The target is a cytosolic protein.

Target sequence: MSHHKHRRSIVNRLARIEGHVRSIKEMAQQDRDCGDLLIQIAAVRKALDNTGKLILRDHLEGCVVEAIRSGNQEKVLGDLKDALDKFIR

Starting minibinder sequence: KLTFAEALSESLSAVKSFSEFYEETFGKEDEDEDLYKAESEEEKEKSREFWAVGKQLVNYLLSVPKQAQ

The predicted pose of the binder on its target:
């Protein structure tokens, strides 16, 4: 199924981000400069944002078909709207 | 006033356009090398536009009439 291909890419991106966050933790444990830490944190935020764009792009077609076909658009799309509102401040 | 078939067609067309916007703006291939790409000011504006259009699309889809009452 097509969503399995994109799921693997999303998992790979998150695994790279996980390793990056672990490195930031080690930098903080080593008492690294605050500016260096913030630069790395900004990079992680960007990587998560890019991953989120992929998730949204890949998910919407399935959501539209299900919401319209089932008449359950308020739950499916409402949950997505709430997630987007929290993600995009 | 849209029929169910027309609402479905418009909704799927809007989602396809959003997917094309993603590919035109961020690239056709989802290679991991783009994960940490630095953004120019133009790219930051396009990223904000992507999210704004995405929210507007979800709000539009929520407004599509329900098939059943």
């Amino acid at each position: 199924m097509s969503h399995h291909k994109h799921r693997r890419s999303i998992v790979n991106r998150l695994a790279r981000i996980e390793g990056h966050v672990r490195s930031i933790k080690e930098m903080a444990q080593q008492d690294r400069d605050c500016g260096d830490l913030l630069i790395q944190i900004a990079a992680v935020r960007k990587a998560l944002d890019n991953t989120g764009k992929l998730i949204l792009r890949d998910h919407l077609e399935g959501c539209v078909v299900e919401a319209i076909r089932s008449g359950n658009q308020e739950k499916v799309l409402g949950d997505l709207k709430d997630a987007l509102d929290k993600f995009i401040r | 006033k849209l029929t169910f078939a027309e609402a479905l067609s418009e909704s799927l067309s809007a989602v396809k356009s959003f997917s094309e916007f993603y590919e035109e703006t961020f690239g056709k291939e989802d290679e991991d090398e783009d994960l940490y790409k630095a953004e120019s000011e133009e790219e930051k504006e396009k990223s904000r536009e992507f999210w704004a259009v995405g929210k507007q699309l979800v709000n539009y889809l929520l407004s599509v009439p329900k098939q059943a009452q």

Every structure and binding effect described here is predicted by computation rather than measured.

## Positions 26 and 32

With F to A at position 26 and D to R at position 32, would you expect a stronger or weaker binder than the starting design, which serves as the template?

Weaker, by prediction. In the template, the binder's F26 rests against target K53, and D32 touches target R16 with a backbone hydrogen bond. The variant cannot be placed reliably on the target. Losing the ring or putting a positive charge beside R16 could be responsible.

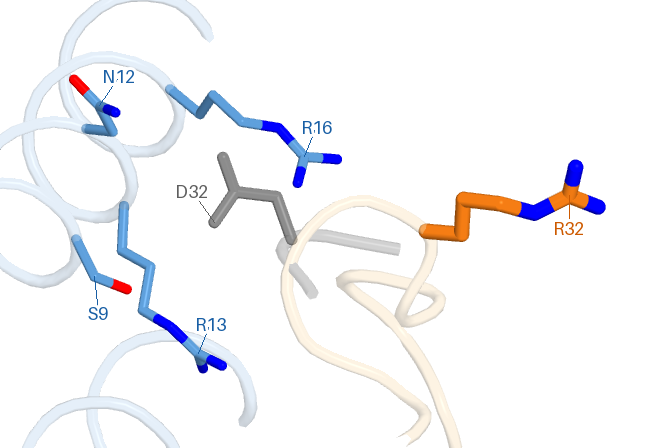
D to R at position 32, overlaid on the template's pose near target R13 and R16, with the old side chain gray, the new one orange and target residues blue. These views use one predicted model apiece and draw its polar contacts as dashes; the discussion ignores those that don't recur across predictions.

## Positions 30 and 35

True or false: with D to E at position 30 and L to V at position 35, predicted binding is less tight than the template's.

True. The binder's D30 only grazes target S9 and R13, whereas L35 lies against target R13, R16, I17 and A47 and makes a backbone hydrogen bond to N50. The variant's pose is uncertain. Valine, shorter and less suited to a helix, may fit this site poorly.

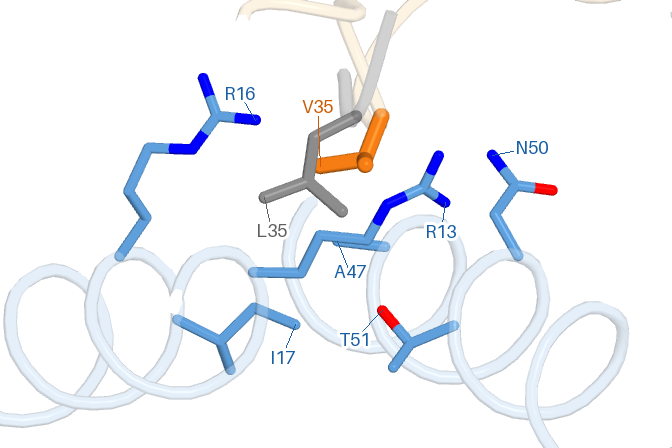
L to V at position 35, with target R13, R16, I17, A47 and N50.

## Positions 18 and 55

Do F to P at position 18 and K to D at position 55 sacrifice predicted binding strength?

Yes, they do, and no dependable pose emerges. The binder's F18 covers target L56 and L60, while K55 touches target L84 and forms a salt bridge with D85. Proline probably disturbs the first helix, and aspartate would face a like charge.

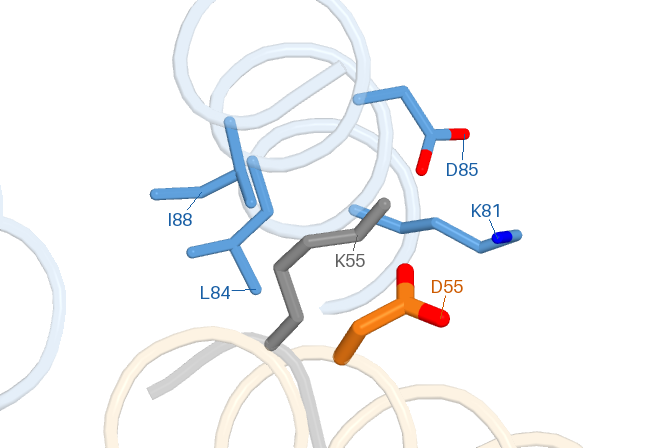
K to D at position 55, with target K81, L84, D85 and I88.

## Positions 47 and 50

Do S to Y at position 47 and F to W at position 50 reduce modelled binding?

Yes, they reduce it. The binder's small S47 hydrogen-bonds to target D49 and K53, and F50 leans on that same lysine. The variant has no clear placement, perhaps because larger rings crowd this closely fitted polar spot.

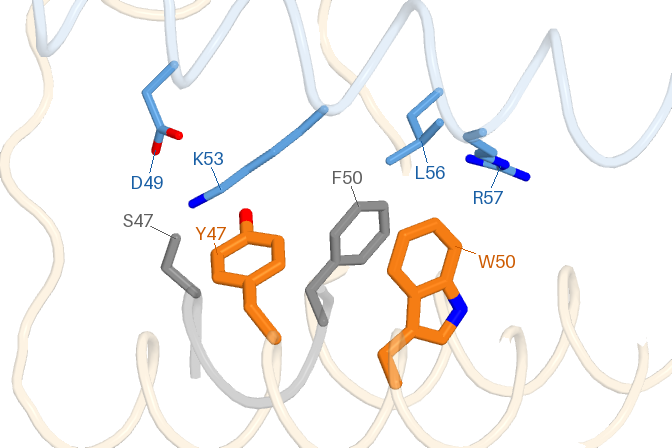
S to Y at position 47 and F to W at position 50, with target D49, K53 and L56.

## Positions 19 and 37

Would S to W at position 19 and K to W at position 37 improve our predicted hit?

No, this is a setback. The binder's S19 sits against target R57, and its loop residue K37 makes a backbone hydrogen bond to target K46. Tryptophan may be too bulky at either site, though the variant's pose is too uncertain to tell.

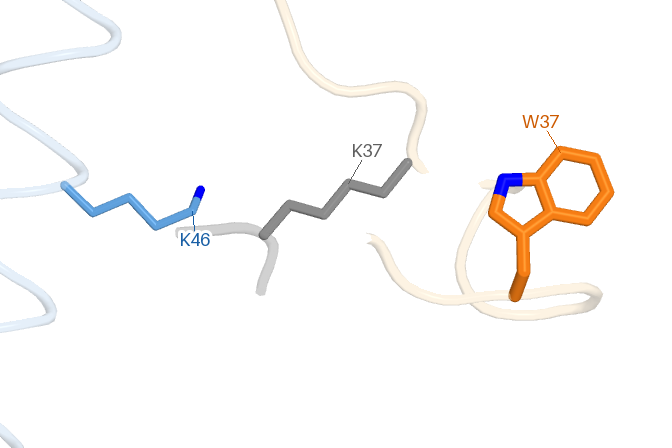
K to W at position 37, overlaid on the template's pose beside target K46.

## Positions 12 and 26

Do L to E at position 12 and F to V at position 26 raise, lower or preserve computed binding?

They lower it, leaving no trustworthy pose. The binder's L12 only brushes target V64, so it has little contact to lose. F26 lies on target K53, and since both variants lacking this ring fare worse, it may matter, although neither changes it alone.

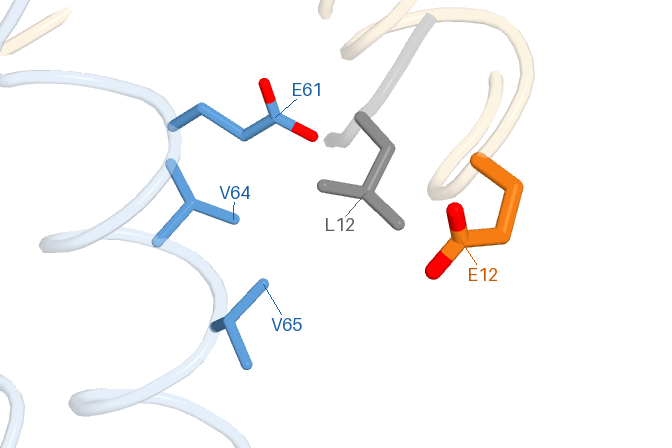
L to E at position 12, overlaid on the template's pose near target E61, V64 and V65.

## Positions 38 and 64

Given A to G at position 38 and V to A at position 64, would you predict a stronger or weaker binder?

Weaker, with an unresolved pose. The binder's A38 hardly reaches target K46, and the binder's V64 has no lasting target contact, so contacts do not explain the result. Glycine might loosen the loop.

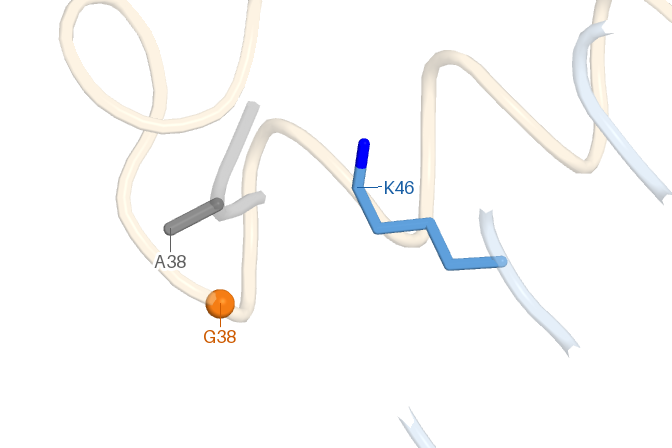
A to G at position 38, overlaid on the template's pose beside target K46.

## Positions 23 and 30

True or false: the variant with E to H at position 23 and D to E at position 30 is expected to bind less tightly than the template.

True, and its placement is unreliable. The binder's E23 lies at the edge of target R57, and D30 skims target S9 and R13. Such light contacts explain little, though histidine does remove a negative charge near an arginine.

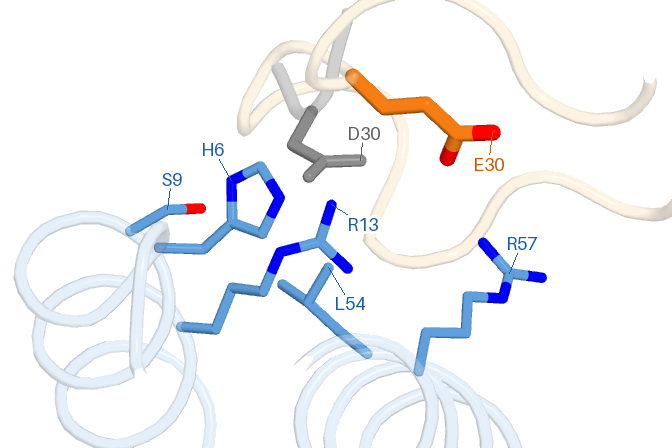
D to E at position 30, with target S9, R13 and R57.

## Positions 30 and 33

Is predicted binding strength sacrificed by D to I at position 30 and E to V at position 33?

Yes, it is. The binder's D30 is marginal to the interface near target R13, and E33 makes no consistent contact. The variant finds no convincing pose, possibly because removing two acids lessens attraction to this arginine-rich part of the target.

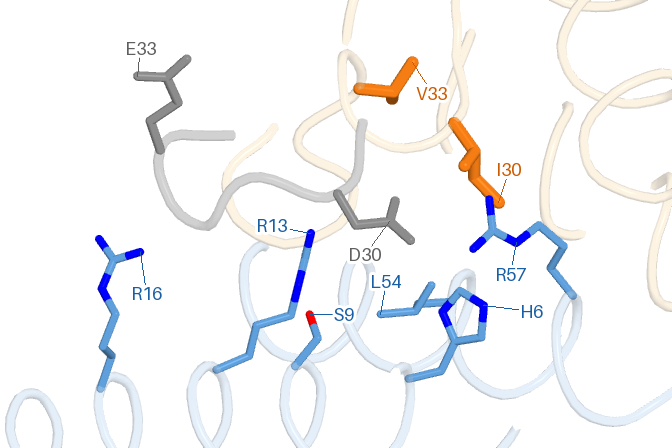
D to I at position 30 and E to V at position 33, overlaid on the template's pose near target S9, R13 and R16.

## Positions 51 and 62

Do W to N at position 51 and L to F at position 62 reduce computed binding?

Yes, they reduce it, and the pose becomes doubtful. The binder's W51 hydrogen-bonds to target D49 and nestles among G52, K53, L56, L84, F87 and I88. Asparagine is probably too small and polar for that largely hydrophobic pocket. Enlarging the binder's L62, which meets target L77 and K81, may also contribute.

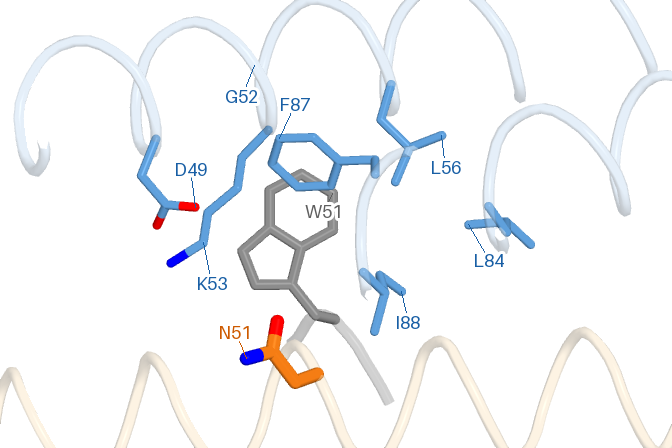
W to N at position 51, with target D49, L56, L84, F87 and I88.

## Positions 15 and 66

Would swapping the template for the variant with V to A at position 15 and K to Y at position 66 improve predicted binding?

No, it is a step back. The binder's V15 contacts target L60, E61 and V64, and K66 lies along target Q73 and E74. No firm pose is found. Alanine offers less hydrophobic surface, and tyrosine removes a positive charge near E74, so either could hurt.

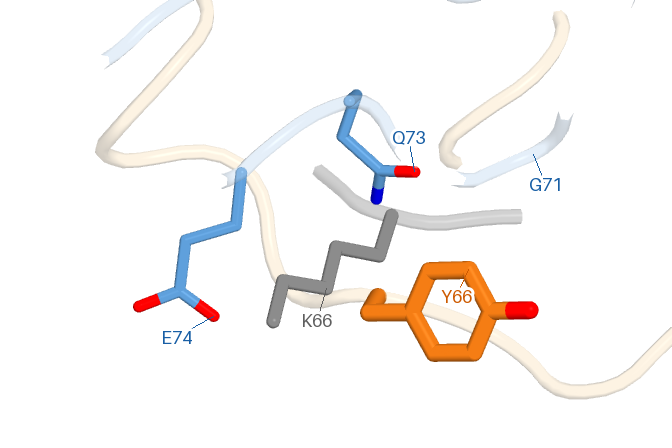
K to Y at position 66, with target G71, Q73 and E74.

## Positions 32 and 35

Indicate whether D to E at position 32 and L to E at position 35 raise, lower or preserve modelled binding.

They roughly preserve it, and the template stays. The binder's E32 loses the hold that D32 had on target R16, but E35 forms a salt bridge there. E35 keeps leucine's contacts with target R13, A47 and N50 while losing I17. The pose shifts, adding a hydrogen bond from binder Y22 to target D58. Gains and losses appear to cancel.

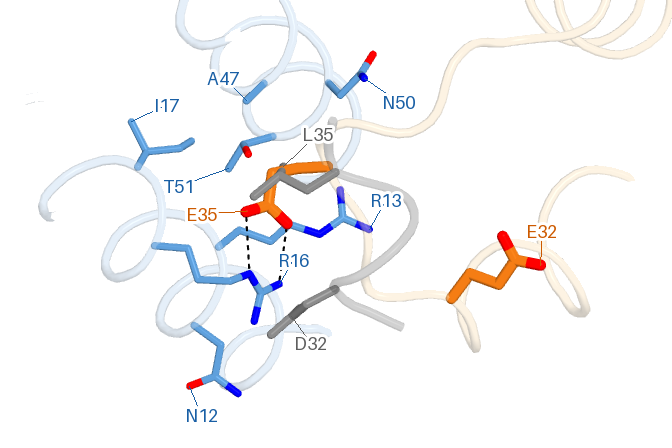
D to E at position 32 and L to E at position 35, with target R13, R16, A47 and N50.

## Positions 12 and 37

If L to E at position 12 and K to E at position 37 were made, would you expect a stronger or weaker binder?

Much stronger, by prediction, and this variant becomes the template. Where the binder's L12 grazed target V64, E12 settles against V65. E37 keeps the backbone hydrogen bond to target K46, and reversing the charge plausibly relieves repulsion from that lysine. Binder L8, S19 and L61 gain contacts with target R69, E61 and I68 respectively, while V15 and L35 lose some of theirs. E12 also appears in the weaker variant with V26, so it does not guarantee a gain.

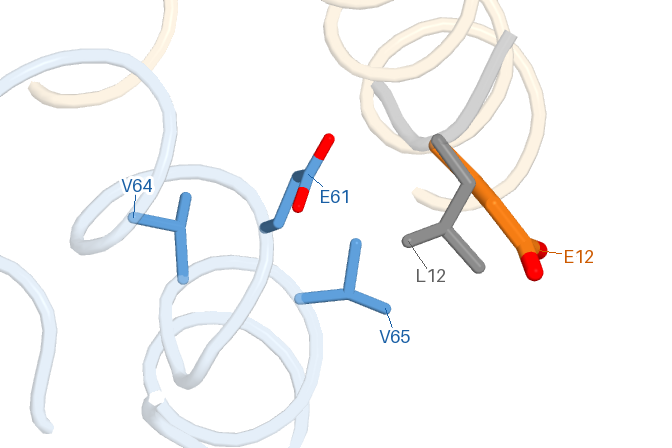
L to E at position 12, with target E61, V64 and V65.

## Positions 12 and 59

True or false: with E to V at position 12 and N to D at position 59, the variant is predicted to bind less tightly than the template.

True, by a wide margin. The binder's D59 forms a salt bridge with target K81, which N59 scarcely reached. However, V12 loses glutamate's contact with target V65, and binder L8 and L61 let go of target R69 and I68. The short, branched valine may seat this end of the binder less well.

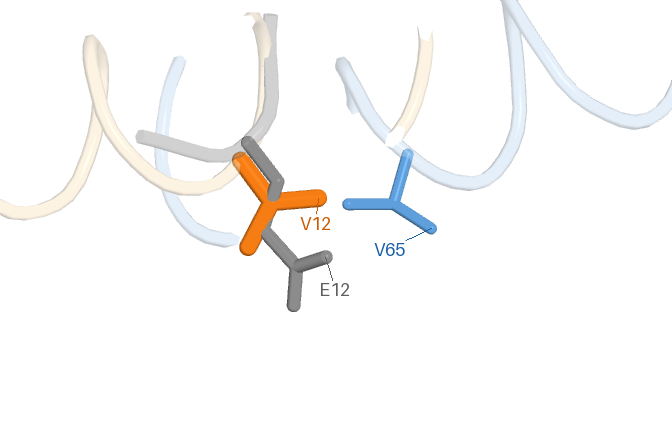
E to V at position 12, beside target V65.

## Positions 15 and 65

Do V to I at position 15 and P to A at position 65 sacrifice predicted strength?

No, strength improves, and both replacements enter the template. The binder's I15 keeps valine's contact with target L60 and trades E61 for V65, which binder E12 now leaves. A65 reaches target Q73, where proline had no stable contact. A larger hydrophobic side chain and a more regular third helix could both help.

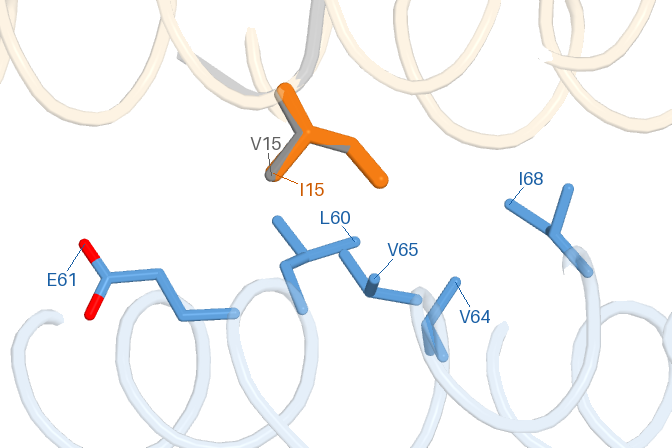
V to I at position 15, with target L60, E61, V64 and V65.

## Positions 38 and 59

Do A to P at position 38 and N to D at position 59 reduce modelled binding?

No, they increase it, and both are carried forward. The binder's A38 only skirted target K46, whereas P38 rests on target I39 and A42 and may stiffen the loop. D59 again turns a faint contact with target K81 into a salt bridge. Its presence here suggests that V12 was the liability in the earlier pairing.

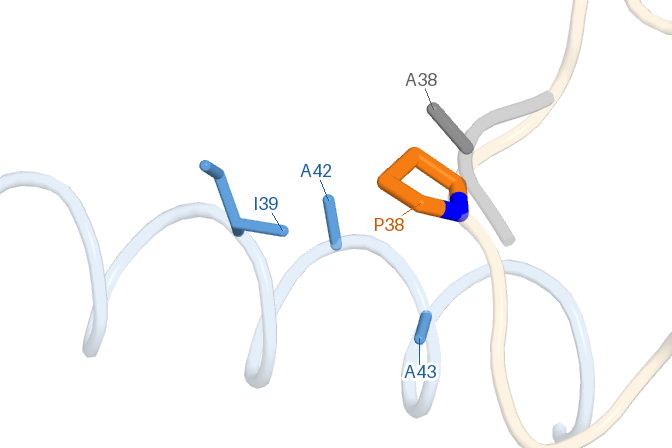
A to P at position 38, with target I39, A42 and A43.

## Positions 23 and 51

Would E to S at position 23 and W to H at position 51 improve our predicted hit?

No, this is a large setback. In the current template the binder's E23 forms a salt bridge with target R57, which S23 loses. H51 retains target F87 and I88 but gives up the hydrogen bond to D49 and the rest of tryptophan's pocket. Like asparagine, histidine seems too small, though the lost salt bridge may share the blame.

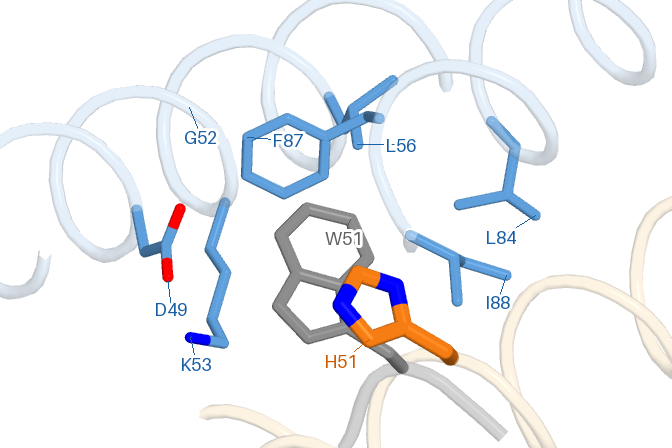
W to H at position 51, with target D49, L56, L84, F87 and I88.

## Positions 10 and 30

Do E to L at position 10 and D to E at position 30 raise, lower or preserve computed binding?

They leave it about the same, and the template is kept. Neither binder position holds a steady contact before or after, although binder E31 gains one with target R13. Glutamate at position 30 is tolerated here, hinting that its earlier partners or the earlier template account for those losses.

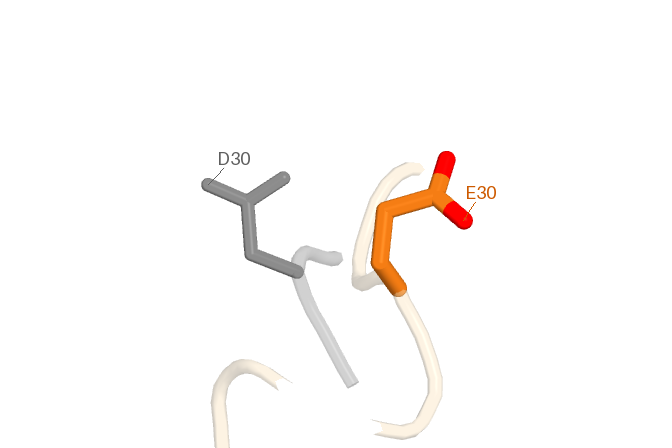
D to E at position 30, with no target residue close enough to draw.

## What the predictions favor

The best design carries E12, I15, E37, P38, D59 and A65. It has a confidently modelled interface and is predicted to bind far better than the starting design.

Final sequence: KLTFAEALSESESAIKSFSEFYEETFGKEDEDEDLYEPESEEEKEKSREFWAVGKQLVDYLLSVAKQAQ

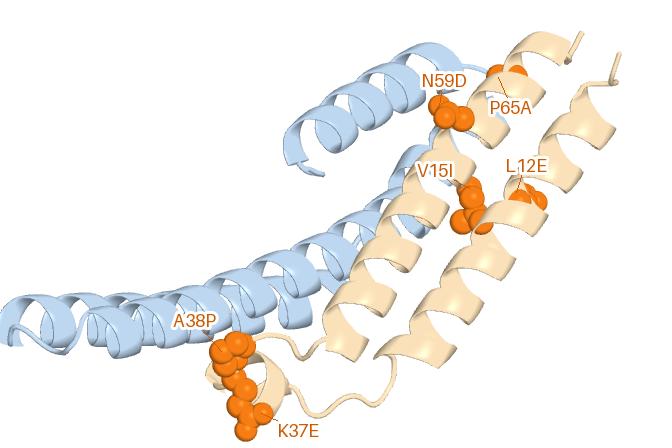
The final complex, with the target pale blue, the binder pale orange and side chains that differ from the start as orange spheres.

Since replacements come in pairs, preferences at single positions are inferences. The predictions favor a hydrophobic center on the binder: W51 in the pocket by target L56, L84, F87 and I88, F18 on target L56 and L60, and I15 on target L60 and V65. The binder's V58, L61 and L62 extend this surface over target L77 and L80. Around target K53, the favored arrangement has aromatic Y22, F26 and F50, with a small S47 that hydrogen-bonds to both K53 and D49.

At the rim, the models favor acids facing the target's basic residues. In the final complex, binder E12 pairs with target R69, E23 with R57, E31 with R16, E43 with K46 and D59 with K81. The binder's loop does well with E37 and P38, and its third helix with alanine at position 65.

The predictions argue against shrinking binder positions 15, 26 or 51, putting proline at 18 or glycine at 38, and adding bulky rings at 19, 37 or 47. They also disfavor valine at 12 or 35, a positive charge at 32 and a negative one at 55.